A phenylalanine on a loop of the target lies among side chains from all three binding loops of the starting nanobody, and from its framework too. The target is an S1 RNA-binding domain-containing transcription accessory protein from Lactobacillales. Every structure and binding effect described here is computed, and none is measured.

Target sequence: MNIGFETLKDIINALIQPGRDMRDSMSGPLLRKDVLSMEDLQAGMEIKGTVRNVLDFGAFVDIGVKQDGLVHISKLSPKFVKKPNDIVSVGEIVTVWIEQVDLQKGRISLTMIDPGESK

Starting nanobody: QVQLQESGGGLVQAGGSLKLSCTASGLTISDSDMGWFRQIARKKREFVASITGPRGYINYLDSVKGRFIISRDDAKNTLYLQMNSLKPEDTAVYYCAARPAAPFYGPGDAIIYWGQGTQVTVSS

The predicted pose of the binder on its target:
């Protein structure tokens, strides 16, 4: 295998930095490492997630289940958002709340607007 | 077809007031992100104020806070901007903007509809 020195160094650093993996599973009061499927999600749950894709109508966020959730452009900020990329970028860690889980269609609706602080 | 019709612009002395209106057809403003933007000369359109979501979150450009008041009348499907203590630097074409919101994405979710604009001129 022809792996470059920086790639091997990154692999070694990940192996000796176990808190990074455990930190994702332990972050936030609602994030649990045993949330493994969409059936475990409930509306109002607060979860840290990673932005995986940014489209014109919103952002897809990996929240630790098999299916990414969608933050619609109207849910990225209480401000009038013109483009999702003005608010979020791919790879960014964001705080989201579950709005709705559609098990039949396999869709998860998320908001980045804190439901407890709006007004 | 979505249409936004602005009115209420004009010429006013510094320190004066104007109230802008934007009547919408083809969309329901209580189900939309609504906002006012302005364009000064050759600059990009600048955000002024918005009222978003069914709960009506309100945001203002810092330089207009305390002077401008955004509101809406859902029964008339009309957005307003009360502009008080006007300054010459508020001179601009003011545009109404609307984006319908939906719980899940659809073909029109990213589209912003704009009015034709109304001129506000504040003389010193």
């Amino acid at each position: 295998m022809n792996i470059g020195f920086e790639t091997l160094k990154d692999i070694i650093n990940a192996l000796i930095q176990p808190g990074r993996d455990m930190r994702d599973s332990m972050s936030g009061p609602l994030l649990r490492k045993d949330v493994l499927s969409m059936e475990d999600l409930q509306a109002g749950m607060e979860i840290k997630g990673t932005v995986r894709n940014v489209l014109d109508f919103g952002a897809f966020v990996d929240i630790g289940v098999k299916q990414d959730g969608l933050v619609h452009i109207s849910k990225l900020s209480p401000k009038f958002v013109k483009k999702p990329n003005d608010i979020v970028s791919v790879g960014e860690i964001v705080t989201v709340w579950i709005e709705q889980v559609d098990l039949q269609k396999g869709r998860i609706s998320l908001t980045m607007i804190d439901p407890g602080e709006s007004k | 077809q979505v249409q936004l019709q602005e009115s209420g612009g004009g010429l006013v002395q510094a320190g004066g007031s104007l109230k802008l209106s934007c009547t919408a057809s083809g969309l329901t403003i209580s189900d939309s992100d609504m906002g006012w933007f302005r364009q000064i000369a050759r600059k990009k359109r600048e955000f002024v104020a918005s009222i978003t979501g069914p709960r009506g979150y309100i945001n203002y450009l810092d330089s207009v806070k305390g002077r401008f008041i955004i509101s809406r009348d859902d029964a008339k499907n009309t957005l307003y901007l009360q502009m008080n203590s006007l300054k010459p630097e508020d001179t601009a074409v003011y545009y109404c903007a609307a984006r319908p919101a939906a719980p899940f994405y659809g073909p029109g979710d990213a589209i912003i509809y704009w009015g034709q604009g109304t001129q506000v001129t504040v003389s010193s």

Numbering runs sequentially along each chain and follows no antibody scheme. The phenylalanine is target F80, surrounded by binder D33 in CDR1, framework F37, S50 and T52 in CDR2, and A97 and I112 in CDR3. CDR2 also hydrogen-bonds to the backbone of target P78, while CDR3 reaches strand residues L70, H72, Q100 and R107 of the target. Each variant is built on the best design so far, called the working design, and compared with it.

The first variant combines Y105E and A110G in CDR3 and is predicted to bind tighter than the starting nanobody. Binder Y105 rested on target L70, and the glutamate keeps that contact while adding target F57. Removing the methyl at binder 110 trades contact with target D56 for a faint touch on F57 and I73, and binder D109 now meets target F57 too. The loop may settle better against this aromatic ring, though neither mutation can be credited alone. Both enter the working design.

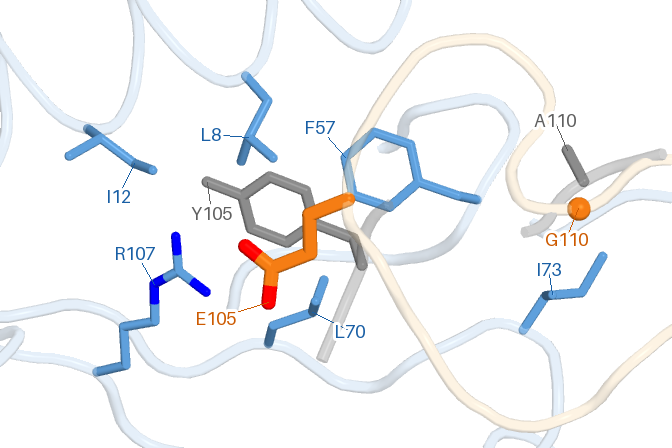
Y105E and A110G near target F57, L70 and I73, with the old binder laid onto the new pose, old side chains gray, new ones orange and target residues blue. In every panel, a dashed line is a polar contact in that particular model; a bond that most other predictions lack is treated as absent in the text.

The binder bearing A101N, E105T, G106N and G110I, all in CDR3, is expected to engage the target far less tightly than the working design. No reliable complex emerges, so only the old contacts offer clues. Binder A101 made a backbone hydrogen bond to target S74, E105 lay against target F57 and L70, G106 had no stable partner, and G110 grazed the target. Replacing two glycines may restrict the loop's shape.

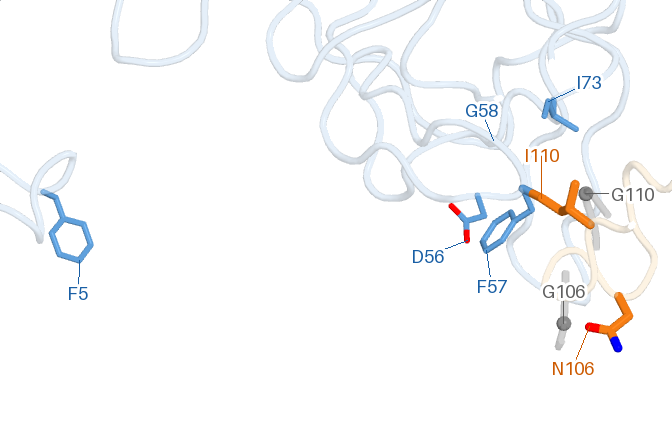
G110I and G106N, with target D56, F57 and I73.

Following S50K, R55K and N59F in CDR2 and I112V in CDR3, the target is predicted to be bound far worse, with no dependable placement of the nanobody. Binder S50 and I112 both bordered target F80, R55 hydrogen-bonded to the backbone of target P115 and E117, and N59 to that of P78. A long, charged lysine probably fits poorly beside the F80 ring, and a phenylalanine side chain cannot supply asparagine's hydrogen bond.

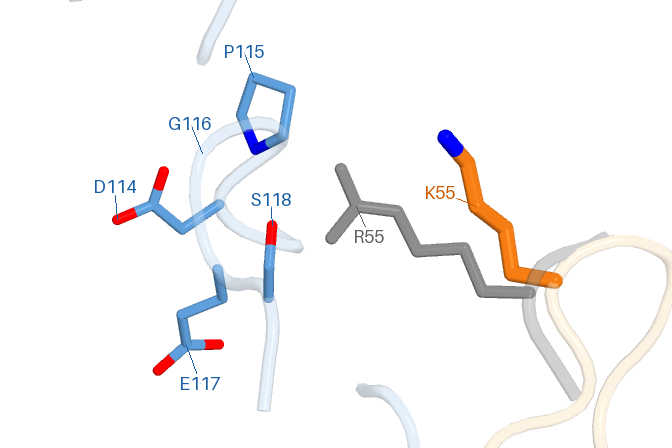
R55K laid onto the earlier design's pose, beside target D114 to S118.

Set against the working design, the CDR3 variant A102S is predicted to bind about the same. Neither alanine nor serine holds a steady contact here, so the added hydroxyl apparently finds nothing to do. The working design keeps alanine.

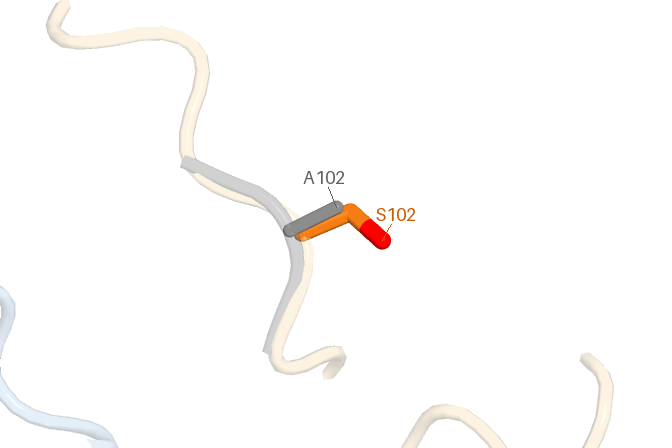
A102S, with no target residue close enough to be drawn.

A binder carrying G35Q in CDR1, T52D in CDR2, and P107D and D109T in CDR3 engages the target far less tightly in the prediction. Its position on the target is uncertain. Binder G35 grazed target F80, T52 touched that ring while bonding to the P78 backbone, D109 hydrogen-bonded to target H72, and P107 had no regular contact. Glutamine may crowd the ring, and aspartate, normally unable to donate a hydrogen bond, is a poor substitute for a threonine hydroxyl.

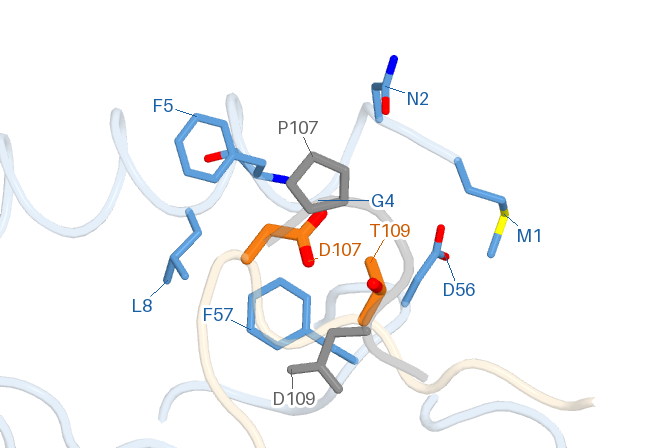
D109T and P107D laid onto the earlier design's pose, with target F5, L8, D56 and F57.

With D33K in CDR1 and G106F in CDR3, predicted binding is far worse, and the complex cannot be modelled with confidence. Binder D33 lay against target F80, while G106 made no lasting contact. Lysine brings extra length and a positive charge near the lysine-rich target loop, which could be unfavorable, but the bulky ring at binder 106 could equally distort CDR3.

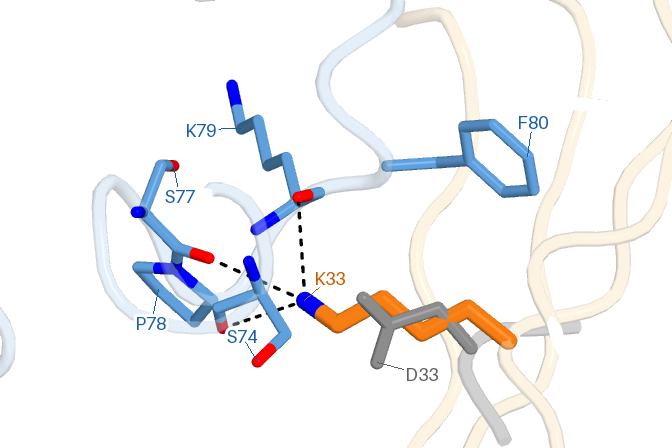
D33K, with target S74, P78, K79 and F80.

The variant with P54R in CDR2 and G106S, G110A and I111P in CDR3 is also computed to bind far more weakly, without a trustworthy pose. Of these binder positions only 110 touched the target, and lightly, so the contacts do not explain the loss. Removing one proline and adding another may change the shapes the loops can adopt.

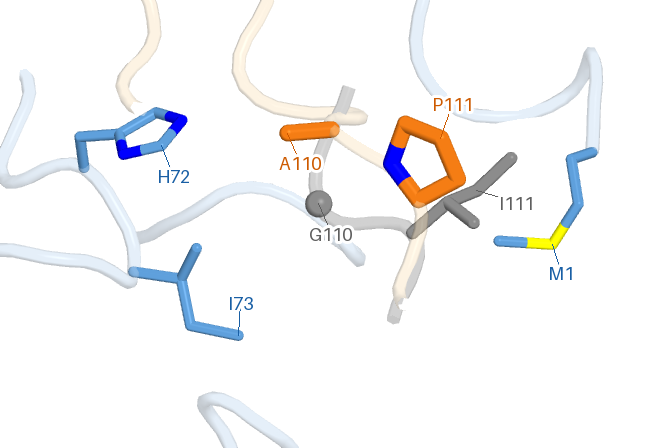
G110A and I111P laid onto the earlier design's pose, with target H72 and I73.

The binder bearing D33N in CDR1 and P100R, G106D and G110A in CDR3 is predicted to engage the target more tightly than the working design. N33 stays against target F80 and adds a hydrogen bond to the backbone of target S74, plausibly because an amide can donate where a carboxylate cannot. The restored methyl of A110 rests on target F57. R100 only skims target H72 and S74, much as proline skimmed H72, and D106 has no steady partner. Binder A102 gains contact with target H72, while D109 loses a hydrogen bond to it. The credit cannot be divided, and all four mutations are carried forward.

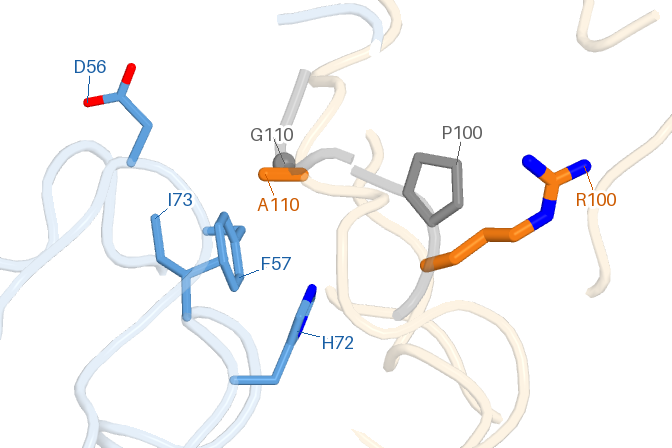
G110A and P100R, with target D56, F57, H72 and I73.

Following A102T, E105G and D109L in CDR3, the target is expected to be bound far worse. In the working design, binder E105 forms salt bridges with target K105 and R107, which glycine cannot make. T102 still touches target H72 but lacks alanine's backbone hydrogen bond to S74, and L109 loses the backbone bond that aspartate had to H72. These polar losses probably outweigh new contacts from binder P103 and P107.

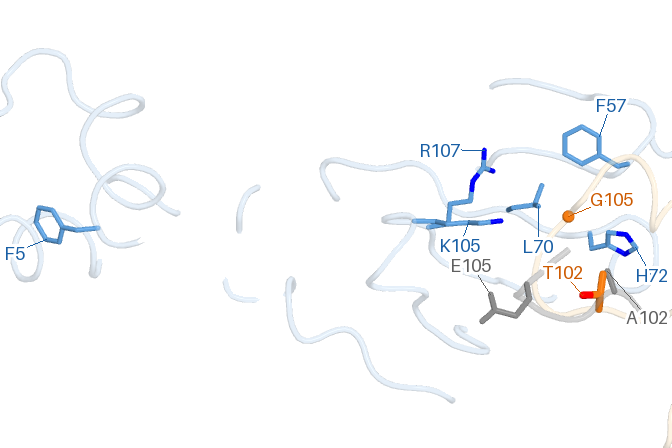
A102T and E105G, with target F57, L70, H72, K105 and R107.

The variant pairing P107I with A110G in CDR3 is predicted to bind more weakly. Isoleucine sits more firmly on target F57 and L70 than proline did, and its backbone hydrogen-bonds to target H72. However, binder D109 loses its own backbone bond to H72, and G110 only brushes F57. A better-looking contact at one position may come at the expense of the loop's overall fit.

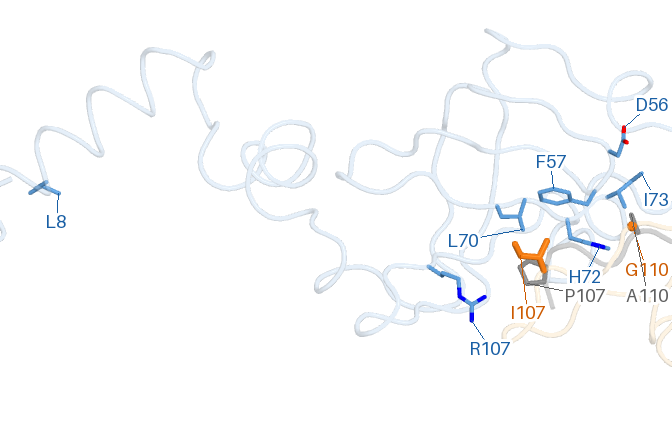
P107I and A110G, with target D56, F57, L70 and H72.

A binder with T52S and N59D in CDR2 and F104V and E105Q in CDR3 is modelled as engaging the target less tightly. S52 loses threonine's hydrogen bond to the target P78 backbone, while D59 stays against K79. V104 gives up phenylalanine's contacts with target Q100, D102, R107 and S109, and neutral Q105 cannot keep the salt bridges. Binder N33 also loses its bond to target S74. The losses are widespread, and the missing bonds on either side of the F80 pocket are plausible contributors.

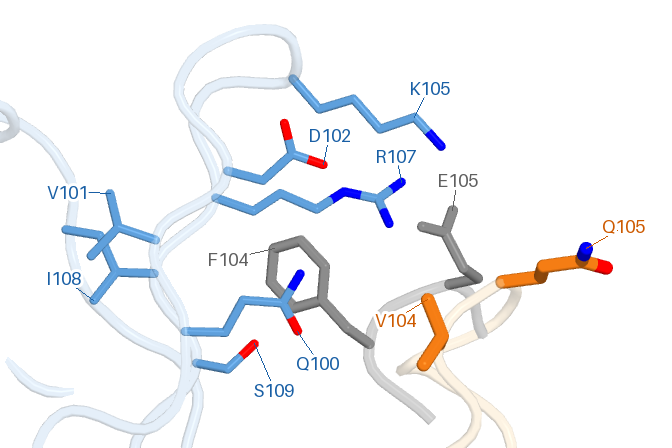
F104V and E105Q, with target Q100, D102, K105, R107 and S109.

After A110S in CDR3, the target is predicted to be bound about as well as before. Serine lies on target F57 just as alanine does, and binder I112 regains contact with target K82. Small size seems to matter more here than polarity. The mutation is not adopted.

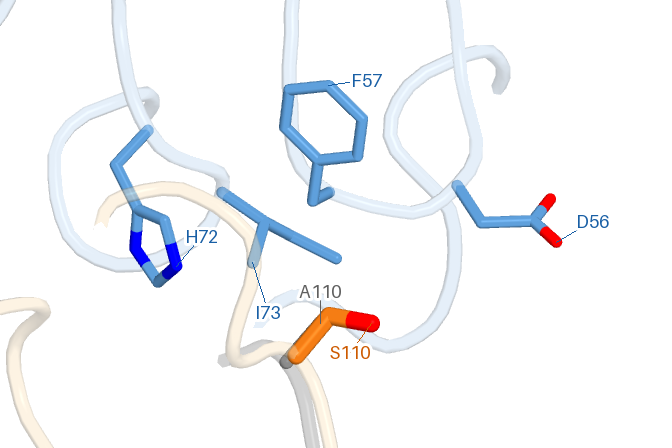
A110S, with target D56, F57, H72 and I73.

Compared with the working design, the variant with I29V in CDR1 and F104Q and I111T in CDR3 is predicted to bind tighter. Binder positions 29 and 111 have no steady target contact before or after. Q104 only grazes target Q100, D102 and R107, where phenylalanine made fuller contact, while binder P103 comes to rest on target H72. The contacts explain little of the gain, although an amide may suit this polar patch better than an aromatic ring. All three mutations join the working design.

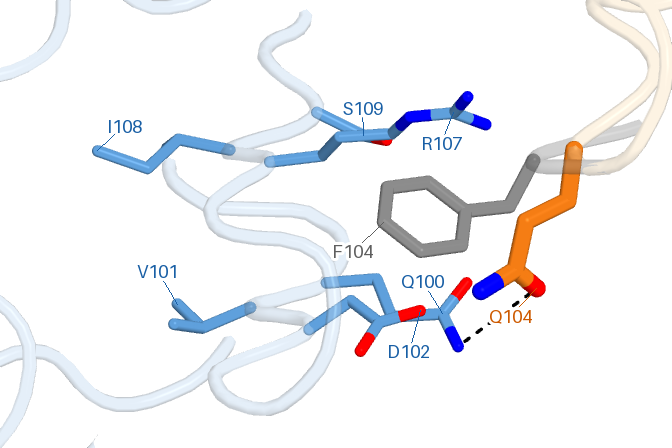
F104Q, with target Q100, D102, R107 and S109.

The binder bearing R55S in CDR2 and A101I and E105W in CDR3 is expected to engage the target about as tightly as the working design. S55 replaces arginine's hydrogen bonds along the target's tail, at P115, E117 and K119, with a bond to the S118 backbone. I101, like alanine, only skims target S74 and K75. E105 has no steady partner by now, whereas tryptophan reaches target I12, L70 and R107, but binder P103 leaves target H72. Gains and losses may cancel, and the working design stands.

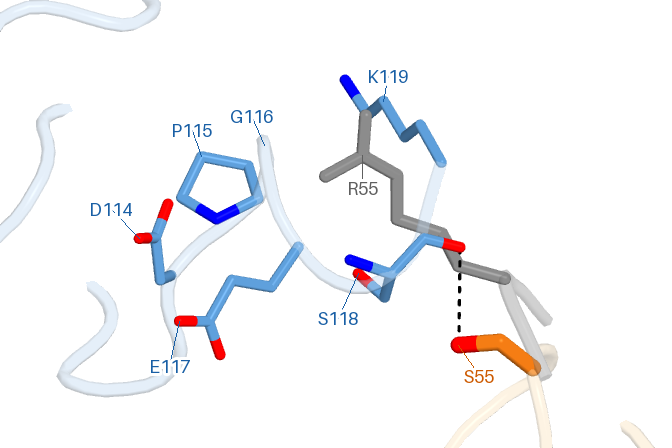
R55S, beside target D114 to K119.

Following A101I alone, the target is predicted to be bound better. Alanine scarcely reached target S74 and K75, and isoleucine now sits against both. Its larger nonpolar side chain probably fills space beside the serine and the hydrocarbon stem of the lysine. This isolated gain suggests that R55S and E105W together offset it in the previous variant. A101I is carried forward.

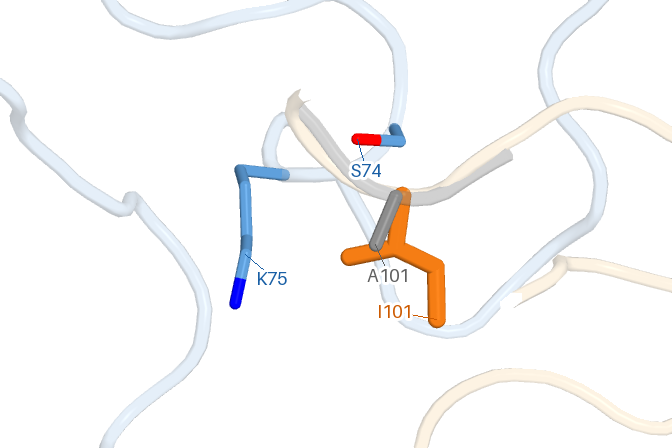
A101I, with target S74 and K75.

The variant with G35R in CDR1, R55K in CDR2 and A98K in CDR3 is predicted to bind far more weakly, and yields no credible complex. Binder G35 and A98 lightly touched target F80, and R55 hydrogen-bonded to the target E117 backbone. Light contact need not mean spare room: long, charged side chains at 35 and 98 probably crowd the ring's pocket.

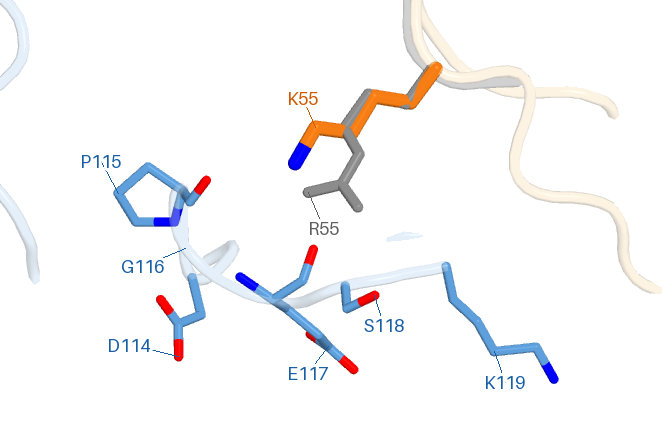
R55K laid onto the earlier design's pose, beside target D114 to K119.

A binder carrying Y57K in CDR2 and I101Y, Q104W and A110P in CDR3 is computed to engage the target far less tightly, with its placement unresolved. Binder Y57 lay on target P78, I101 on S74 and K75, and A110 on F57, while Q104 grazed Q100 and R107. Lysine forfeits a favorable pairing of aromatic ring and proline, and the other mutations may overfill or kink CDR3.

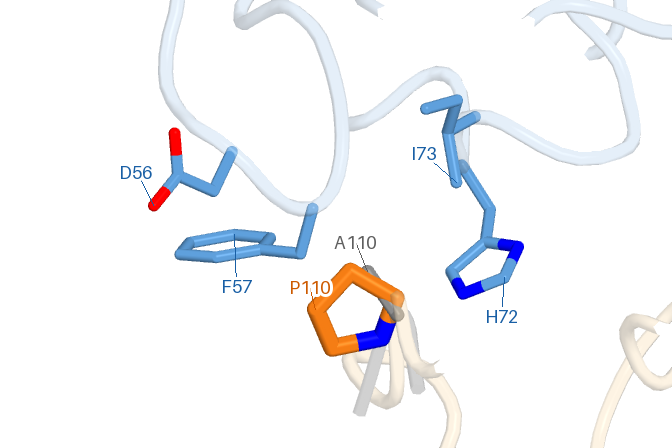
A110P, with target D56, F57, H72 and I73.

Following T52I and Y57M in CDR2 and A97W and A98K in CDR3, predicted binding is far worse, again without a reliable pose. Binder T52 and Y57 both met target P78, and isoleucine lacks the hydroxyl that bonded to its backbone. A97 and A98 sat at the edge of target F80, where tryptophan and lysine would probably intrude.

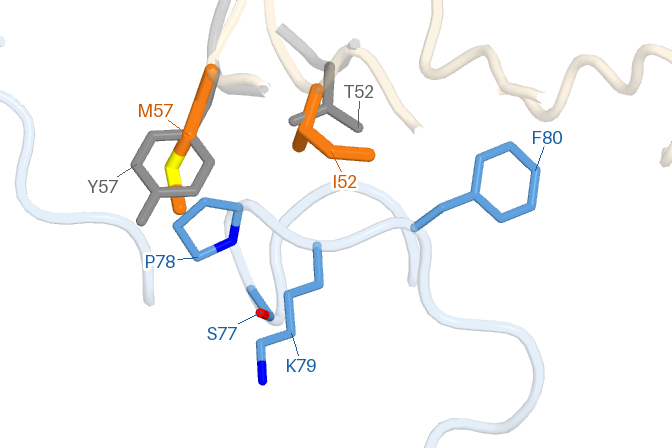
T52I and Y57M laid onto the earlier design's pose, with target S77, P78, K79 and F80.

The best design overall is the one completed by A101I alone. It differs from the start by I29V, D33N, P100R, A101I, F104Q, Y105E, G106D and I111T, with position 110 back at alanine. Its interface is modelled confidently, and it is predicted to bind far better than the starting nanobody.

Final design: QVQLQESGGGLVQAGGSLKLSCTASGLTVSDSNMGWFRQIARKKREFVASITGPRGYINYLDSVKGRFIISRDDAKNTLYLQMNSLKPEDTAVYYCAARRIAPQEDPGDATIYWGQGTQVTVSS

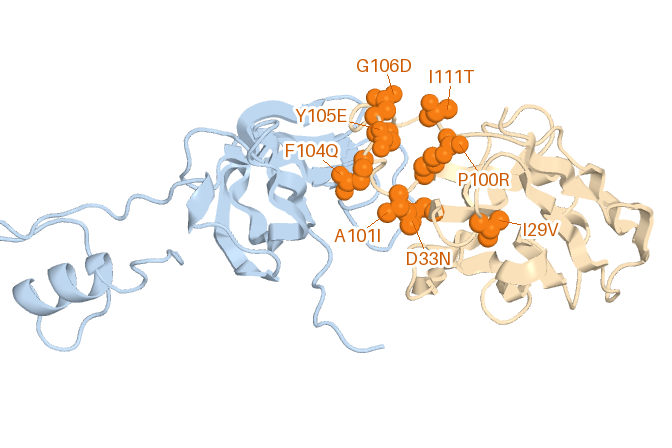
The whole final complex, with the target pale blue, the binder pale orange and side chains that differ from the start as orange spheres.

For this target, the predictions favor a snug pocket for F80, lined by binder N33, F37, S50, T52 and I112, with small residues kept at 35, 97 and 98. They favor hydrogen-bond donors facing the target's backbone: binder N33 to S74, T52 to P78, R99 to V81 and R55 to E117. Binder Y57 supplies an aromatic face for target P78, and N59 lies against K79.

In CDR3, they favor isoleucine at 101 against target S74 and K75, the only gain traced to a single mutation. Binder A102, P103 and D109 hold the region around target H72 and S74, and a small residue at 110, alanine or serine, suits target F57. Binder positions 104 and 105 do not need the aromatic rings they started with.

The changes to avoid are bulky or charged replacements around target F80, loss of the hydrogen bonds to the target's backbone, and proline at binder 110 or 111. These warnings come from variants with several mutations, so they are inferences about patterns more than verdicts on single residues.